# Side-chain changes in an antibody Fv modelled against the copper chaperone CopZ

The starting design was a 238-residue antibody Fv directed at the copper chaperone CopZ.

Starting design: VH: EVQLLESGGGLVQPGGSLRLSCAASGFTFSDYEMSWVRQAPGKGLEWVSSISRSRGRTYYADSVKGRFTISRDNSKNTLYLQMNSLRAEDTAVYYCARVKRIRGQIGLDMDVWGQGTTVTVSS VL: QAVLTQPASLSASPGASASLTCTLRSGFSVGGFVIYWYQQKPGSPPQYLLRYFTDSNKQQGSGVPSRFSGSKDASANAGILLISGLQSEDEADYYCMINLSVGRVFGGGTKLTVL

Target sequence: MNKMTLNVQGMSCDHCVHSIEGNVGDLNGVNHVKVHLSDENVEVSFDPSKVDLKEITEVIEEQGYEVA

Co-folded model of the target and the binder:
Amino acid sequence: MNKMTLNVQGMSCDHCVHSIEGNVGDLNGVNHVKVHLSDENVEVSFDPSKVDLKEITEVIEEQGYEVA
Amino acid sequence: EVQLLESGGGLVQPGGSLRLSCAASGFTFSDYEMSWVRQAPGKGLEWVSSISRSRGRTYYADSVKGRFTISRDNSKNTLYLQMNSLRAEDTAVYYCARVKRIRGQIGLDMDVWGQGTTVTVSS
Amino acid sequence: QAVLTQPASLSASPGASASLTCTLRSGFSVGGFVIYWYQQKPGSPPQYLLRYFTDSNKQQGSGVPSRFSGSKDASANAGILLISGLQSEDEADYYCMINLSVGRVFGGGTKLTVL
């Protein structure tokens, strides 16, 4: 189980929280996702045998945000 | 020259099916998210569906969920839209669009559009 | 109520400026969204113009003249497309768009007439 904090630009409202937590949380292998708006980051826990960081990043980018 | 060319439109009865294609050239197709956007006669633009650049993740407007399937064949540089259970309100010009992301920036630009293909659903 | 509202039409004189608005429905704050703008001329597909998030995070589409620019009016909860030095070829339909959850939402479009 890997635990990562991703720096994400462009998150500024509740809609981005629901978008990211919903879409990342729906990925098979993601156990936990939490958006921290004020810190501009996203906390994720995931099973690396089922999903990788590249796919998690792509899902966030598909919502229009930038992962640093 | 970056180009997108839609085909497969036509006249179909309600409840029928059509498959749209979008042929891409002039860029590395597999690097880009792709979208379908439609425009009913005399009306505005409506996003229909998008497909990720990799892994086959798909997104659909509520109006088409369960009836339309977006897919891509990166070896043929082609985007598809399978439309089933067609309704009169699906009558529109269907555009494919390339979605560009610029590294280090926020946003997803539908920067290149095809000419469109017309779908008419009528008895 | 539509998520994005645009006036149906707007007229302006050659050489003047036009300010096209894209108002977000109550419950959506314009500050949290990248506002995209598209131009569509009769019989043609849409063309990407630009996007605006902040003054430091914006992008002009390839080949789009600098007389097209984006901004926001927070008090009106609206994205703004400004077209300065209006030319006859600017007569077109203009659509705004935002990303919303798993999809994209367009405004209803504004027909700009240059008289």
């Amino acid at each position: 189980m890997n635990k990562m904090t991703l720096n994400v630009q462009g998150m500024s409202c509740d809609h981005c929280v629901h978008s990211i937590e919903g879409n990342v949380g729906d990925l098979n292998g993601v156990n936990h996702v939490k958006v921290h708006l004020s810190d501009e980051n996203v906390e994720v826990s995931f099973d690396p045998s089922k999903v990788d960081l590249k796919e998690i990043t792509e899902v966030i980018e598909e919502q229009g945000y930038e992962v640093a | 020259e970056v180009q997108l060319l839609e085909s497969g439109g036509g006249l179909v009865q309600p409840g029928g099916s059509l498959r749209l294609s979008c042929a891409a050239s002039g860029f590395t197709f597999s690097d880009y998210e792709m979208s379908w956007v439609r425009q009913a006669p005399g009306k505005g633009l409506e996003w229909v569906s998008s497909i990720s650049r990799s892994r086959g993740r798909t997104y659909y407007a509520d109006s088409v969920k369960g009836r339309f399937t977006i897919s891509r064949d990166n070896s043929k540089n082609t985007l598809y839209l399978q439309m089933n259970s067609l309704r009169a309100e699906d009558t529109a010009v269907y555009y494919c669009a390339r979605v560009k992301r610029i590294r280090g920036q926020i946003g997803l630009d539908m920067d290149v559009w095809g000419q469109g293909t017309t779908v008419t659903v009528s008895s | 109520q539509a998520v994005l509202t645009q006036p149906a039409s707007l007229s302006a004189s050659p050489g003047a400026s036009a300010s096209l608005t894209c108002t977000l429905r109550s419950g959506f704050s314009v500050g949290g969204f990248v506002i995209y703008w598209y131009q569509q001329k009769p019989g043609s597909p849409p063309q990407y113009l630009l996007r605006y998030f902040t003054d430091s995070n914006k992008q002009q589409g390839s080949g789009v003249p600098s007389r097209f620019s984006g901004s926001k009016d927070a008090s009106a909860n609206a994205g703004i497309l400004l077209i300065s030095g209006l030319q006859s070829e600017d007569e077109a339909d203009y659509y705004c768009m935002i990303n919303l959850s798993v999809g994209r939402v367009f405004g209803g479009g504004t027909k700009l007439t240059v008289l």

All structures and binding outcomes described here were predicted by computation rather than measured. Residues are numbered sequentially along each chain, not by an antibody convention.

The heavy chain faced an acidic, largely helical surface. Heavy-chain R53, R55 and R57 in CDR-H2 and R101 in CDR-H3 formed salt bridges spanning target D52, E55, E58, E61, E62 and E66. CDR-H3 also hydrogen-bonded through its backbone to target G64 and E66, while light-chain phenylalanines lay against target G10, C13 and H15.

## Trial 1: heavy-chain I106V

Introducing heavy-chain I106V left predicted binding intact. Valine, one carbon shorter, rested against target Q9 and G10 as isoleucine had, suggesting that this CDR-H3 contact did not need the extra carbon. Isoleucine was retained.

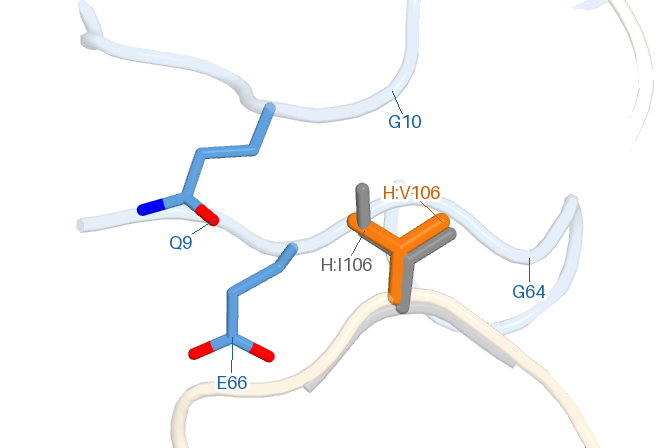
Heavy-chain I106V is shown beside target Q9, G10, G64 and E66, with the old side chain gray, the new one orange and target residues blue. Only one of the repeated predictions is pictured each time, with dashes for its possible hydrogen bonds; the text follows the consensus of the predictions, so the two can differ.

## Trial 2: heavy-chain S54Y

According to the prediction, the heavy-chain S54Y variant bound better than the starting design. Serine had hydrogen-bonded to target E58, whereas tyrosine bonded to D52 and lay across D52, K54, E55 and E58. The ring probably helped by covering the nonpolar stems of these charged side chains while still offering a hydroxyl. The change was carried forward.

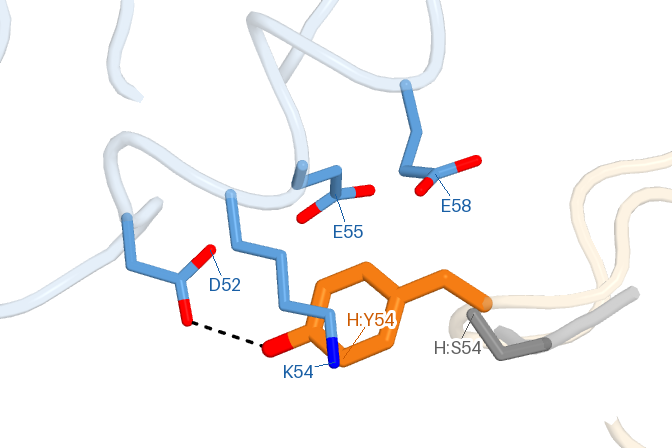
Heavy-chain S54Y is shown with target D52, K54, E55 and E58.

## Trial 3: heavy-chain E33S

For the heavy-chain E33S variant, the computed strength of binding grew. This CDR-H1 glutamate had only grazed target E62; serine hydrogen-bonded to it. Heavy-chain S52 also gained contacts with target E58 and E62, although heavy-chain Y59 lost its hydrogen bond to E62. Replacing a negative charge with a small donor plausibly eased repulsion from the acidic helix. The change was kept.

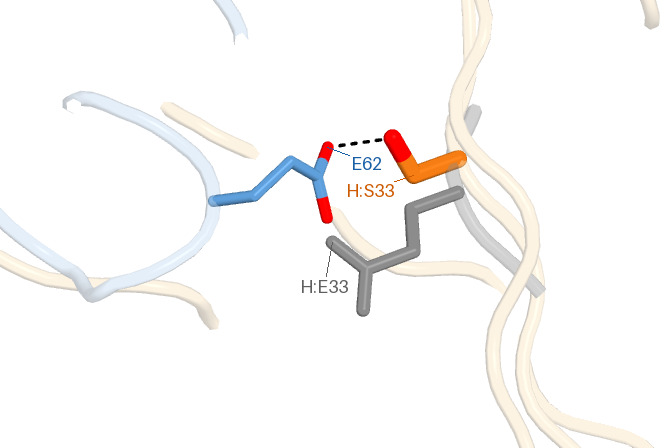
Heavy-chain E33S is shown with target E62.

## Trial 4: heavy-chain Y59R

The next change, heavy-chain Y59R, brought a decline in predicted binding. Tyrosine had rested against target E62, but arginine formed no salt bridge there and only brushed target N23 and Q63. Light-chain S101 also traded its hydrogen bonds to target S19 and N23 for other contacts. Positive charge apparently could not replace the ring's fit, and tyrosine stayed.

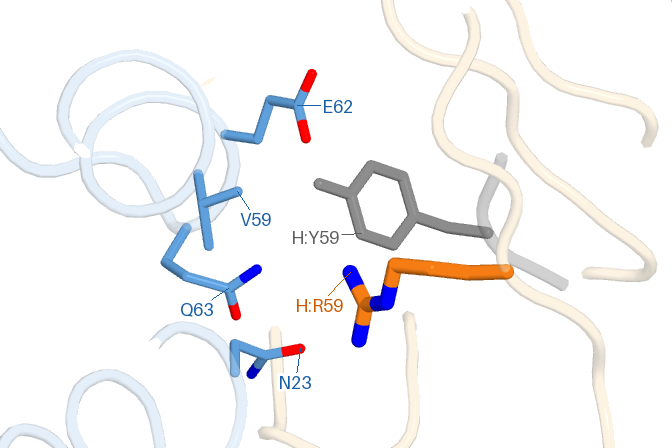
Heavy-chain Y59R is shown with target N23, V59, E62 and Q63.

## Trial 5: light-chain G32S

Light-chain G32S made little difference to modelled binding. Glycine had scarcely reached target S12, whereas serine hydrogen-bonded to it and lay against target C13. These added CDR-L1 contacts brought no clear benefit, and the change was not kept.

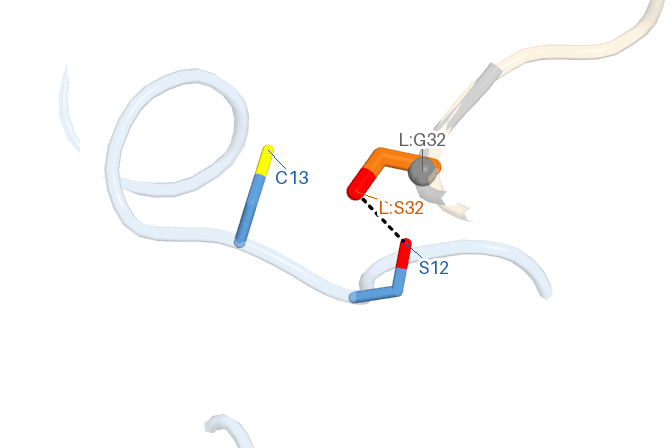
Light-chain G32S is shown with target S12 and C13.

## Trial 6: heavy-chain S52R

Between heavy-chain S52R and the best design so far, predicted binding strongly favored the latter. Serine had hydrogen-bonded to target E58 and fitted against E58 and E62. Arginine formed a salt bridge with E62, but the binder shifted, and heavy-chain S33 and R53 lost polar contacts with the helix. The site seemed too tight for so long a side chain, and serine was retained.

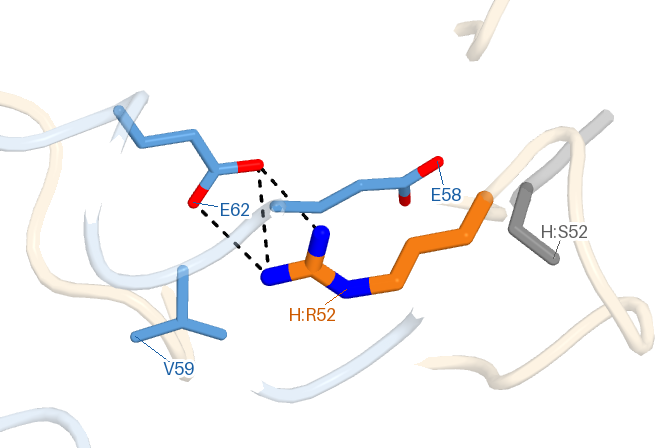
Heavy-chain S52R is shown with target E58, V59 and E62, with the old binder superimposed on the new pose.

## Trial 7: heavy-chain R101K

Introducing heavy-chain R101K raised predicted binding. Lysine preserved arginine's packing against target E61 and its salt bridge with E66, and added a hydrogen bond to the backbone of target Y65. The salt bridge with E61 passed to heavy-chain R103. Lysine's compact charged tip may have suited this spot better than arginine's broad one. The change was carried forward.

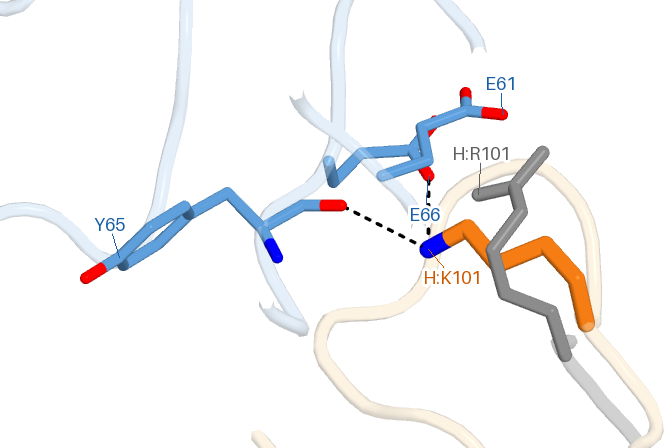
Heavy-chain R101K is shown with target E61, Y65 and E66.

## Trial 8: heavy-chain Y59Q

The heavy-chain Y59Q variant was predicted to bind worse than the best design so far. Like arginine, glutamine gave up the packing against target E62 and merely skimmed N23 and Q63. Similar results with a charged and a neutral replacement pointed to loss of the ring as the likely cause. The change was discarded.

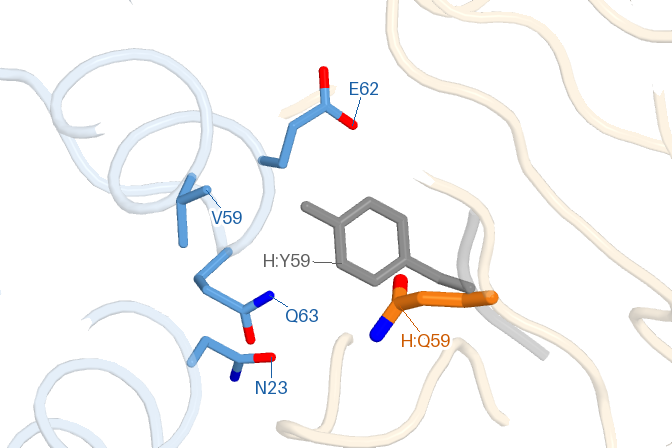
Heavy-chain Y59Q is shown with target N23, V59, E62 and Q63.

## Trial 9: heavy-chain R55G

For the heavy-chain R55G variant, the expected strength of binding shrank sharply. Arginine had formed salt bridges with target D52 and E55, whereas glycine made no lasting contact. Heavy-chain S33 and S52 also lost their hydrogen bonds to the helix, though nearby residues found new contacts. Lost charge pairing, perhaps with a looser loop, could explain the drop. Arginine stayed.

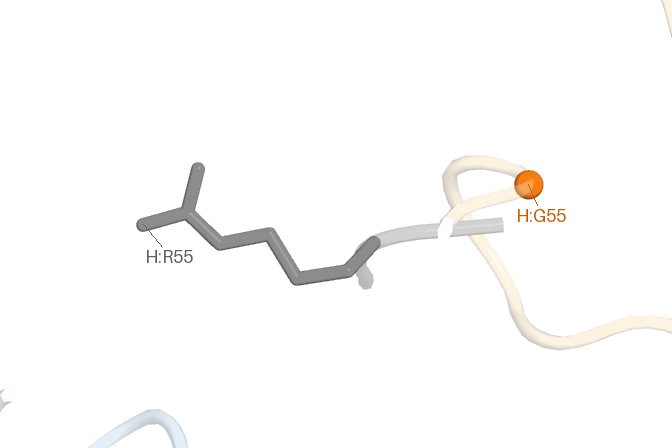
Heavy-chain R55G is shown with the old binder superimposed on the new pose and no target residue near enough to draw.

## Trial 10: heavy-chain S52Y

With heavy-chain S52Y, the computed outcome for binding was a decline. Tyrosine lay against target E62 and hydrogen-bonded to its backbone, but gave up serine's bond to target E58. As with arginine here, heavy-chain S33 and R53 lost hydrogen bonds, suggesting again that bulk disturbed the surrounding network. Serine was retained.

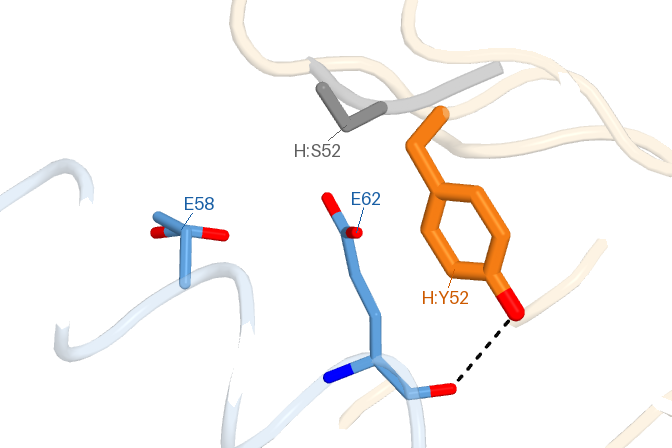
Heavy-chain S52Y is shown with target E58 and E62.

## Trial 11: heavy-chain R103H

Heavy-chain R103H did not appreciably alter predicted binding. Histidine lost arginine's salt bridge with target E61 and made only glancing contact with E61 and E66. That bridge therefore appeared dispensable, and was unlikely to be the main benefit of heavy-chain R101K. The change was not adopted.

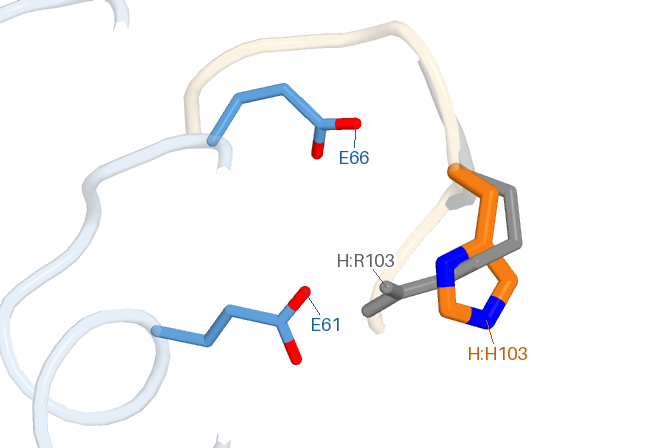
Heavy-chain R103H is shown with target E61 and E66.

## Trial 12: light-chain G31Q

Light-chain G31Q roughly tied with the best design so far in modelled binding. Glutamine, like glycine, hardly met target S12, so its amide found no firm partner on the target. Glycine stayed.

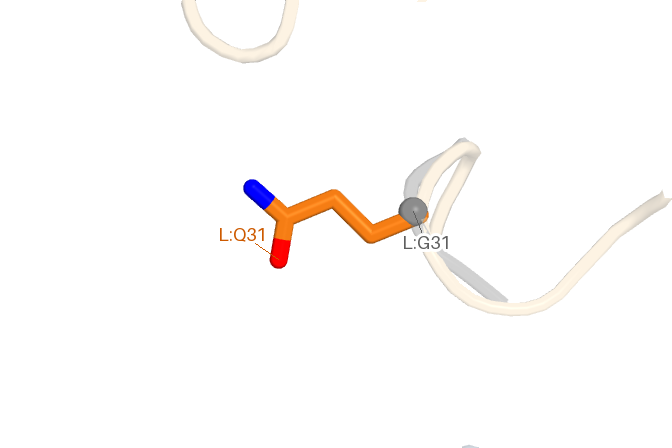
Light-chain G31Q is shown with no target residue near enough to draw.

## Trial 13: heavy-chain Y54T

Introducing heavy-chain Y54T greatly lowered predicted binding. Threonine hydrogen-bonded to target E58 but lost tyrosine's contacts with D52, K54 and E55, presumably because it was too short to span them. The hydrogen bonds from heavy-chain S33 and S52 to the helix also disappeared. Tyrosine was retained.

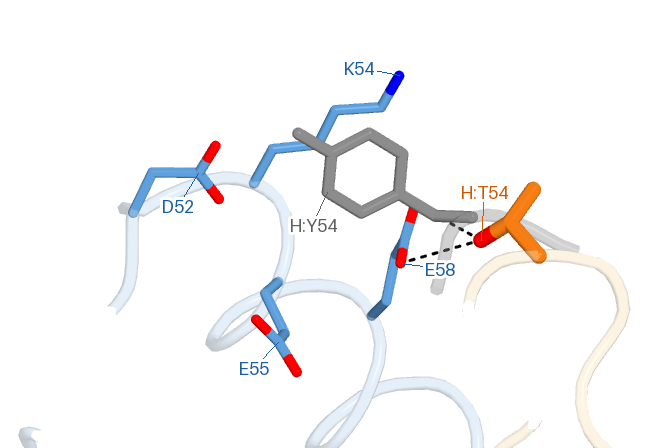
Heavy-chain Y54T is shown with target D52, K54, E55 and E58.

## Trial 14: heavy-chain Y54S

According to the prediction, the heavy-chain Y54S reversion bound worse than the best design so far. Serine bonded to target E58 but left D52, K54 and E55 without the ring's cover. The decline was smaller than with threonine, possibly because unbranched serine spared the bond between heavy-chain S33 and target E62. The change was discarded.

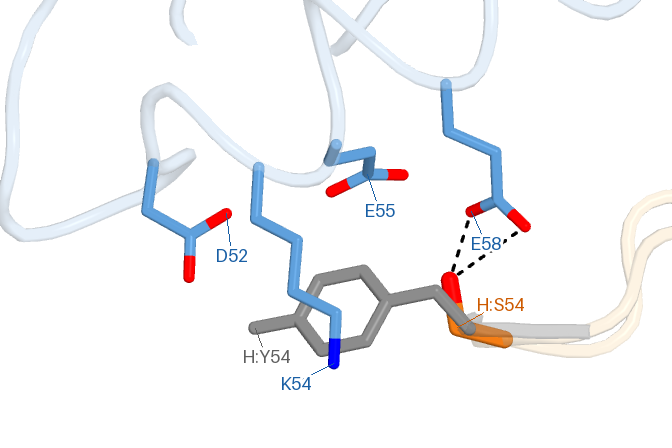
Heavy-chain Y54S is shown with target D52, K54, E55 and E58.

## Trial 15: light-chain N99H

For the light-chain N99H variant, the computed strength of binding persisted. Asparagine and histidine both rested against target Q63, so this CDR-L3 position seemed to accept either polar group. Asparagine stayed.

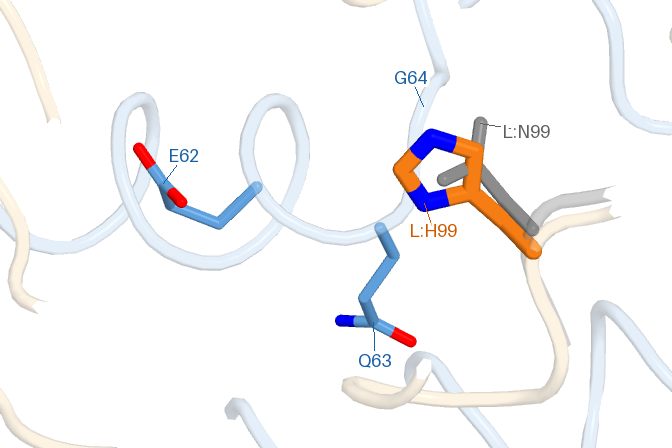
Light-chain N99H is shown with target E62, Q63 and G64.

## Trial 16: light-chain L100V

Light-chain L100V produced essentially no change in predicted binding. Neither leucine nor valine engaged the target consistently. Contacts shifted elsewhere, including loss of the bridge between heavy-chain R103 and target E61, again without evident cost. Leucine was retained.

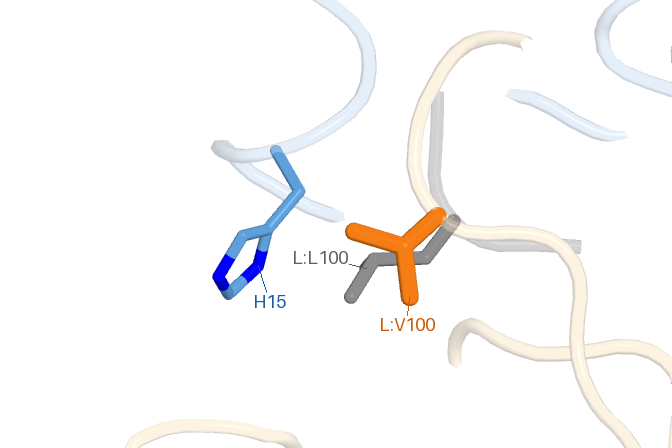
Light-chain L100V is shown with target H15.

## Trial 17: light-chain G31N

Light-chain G31N neither helped nor hurt modelled binding appreciably. Asparagine only grazed target S12, as glycine and glutamine had, consistent with a position at the rim of the interface. The change was not kept.

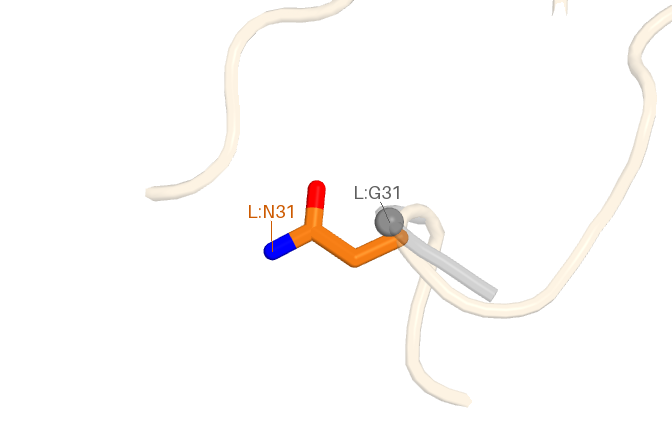
Light-chain G31N is shown with no target residue near enough to draw.

## Final design: heavy-chain E33S/S54Y/R101K

The best design overall carried heavy-chain E33S/S54Y/R101K and the original light chain. It was predicted to bind far better than the starting design, and its interface was modelled with confidence.

Final design: VH: EVQLLESGGGLVQPGGSLRLSCAASGFTFSDYSMSWVRQAPGKGLEWVSSISRYRGRTYYADSVKGRFTISRDNSKNTLYLQMNSLRAEDTAVYYCARVKKIRGQIGLDMDVWGQGTTVTVSS VL: QAVLTQPASLSASPGASASLTCTLRSGFSVGGFVIYWYQQKPGSPPQYLLRYFTDSNKQQGSGVPSRFSGSKDASANAGILLISGLQSEDEADYYCMINLSVGRVFGGGTKLTVL

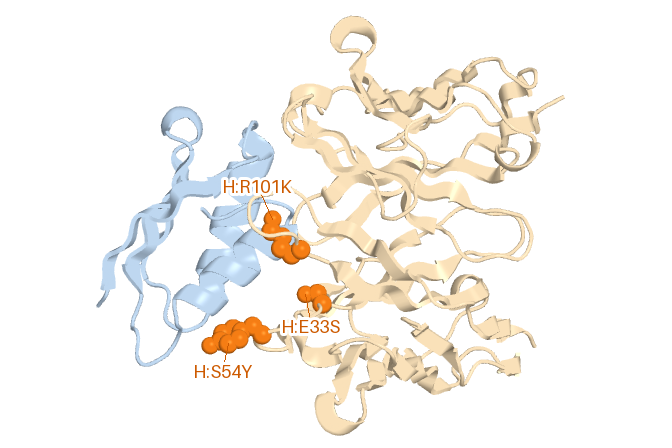
The final complex is shown with the target pale blue, the binder pale orange and the side chains of heavy-chain E33S/S54Y/R101K as orange spheres.

## What the predictions favored against CopZ

The predictions favored a heavy chain fitted closely to the acidic target surface from D52 to E66. Positive side chains suited particular sites: heavy-chain R55 against target D52 and E55, and heavy-chain K101 against target E66 and the Y65 backbone. Tyrosines were preferred at heavy-chain position 54, covering target D52, K54 and E55, and at heavy-chain position 59, against target E62. Small hydrogen-bond donors suited heavy-chain positions 33 and 52, where serines reached target E62 and E58, respectively.

CDR-H3 added backbone hydrogen bonds to target G64 and E66 and nonpolar packing through heavy-chain I106 and L108, with valine also accepted at 106. Heavy-chain position 103 and light-chain positions 31, 32, 99 and 100 tolerated the changes tried without gaining from them. The predictions argued against an acid at heavy-chain position 33, bulk at 52, loss of the rings at 54 and 59, and removal of the arginine at 55. Even on this acidic surface, adding arginine was disfavored where it replaced a side chain that already fitted.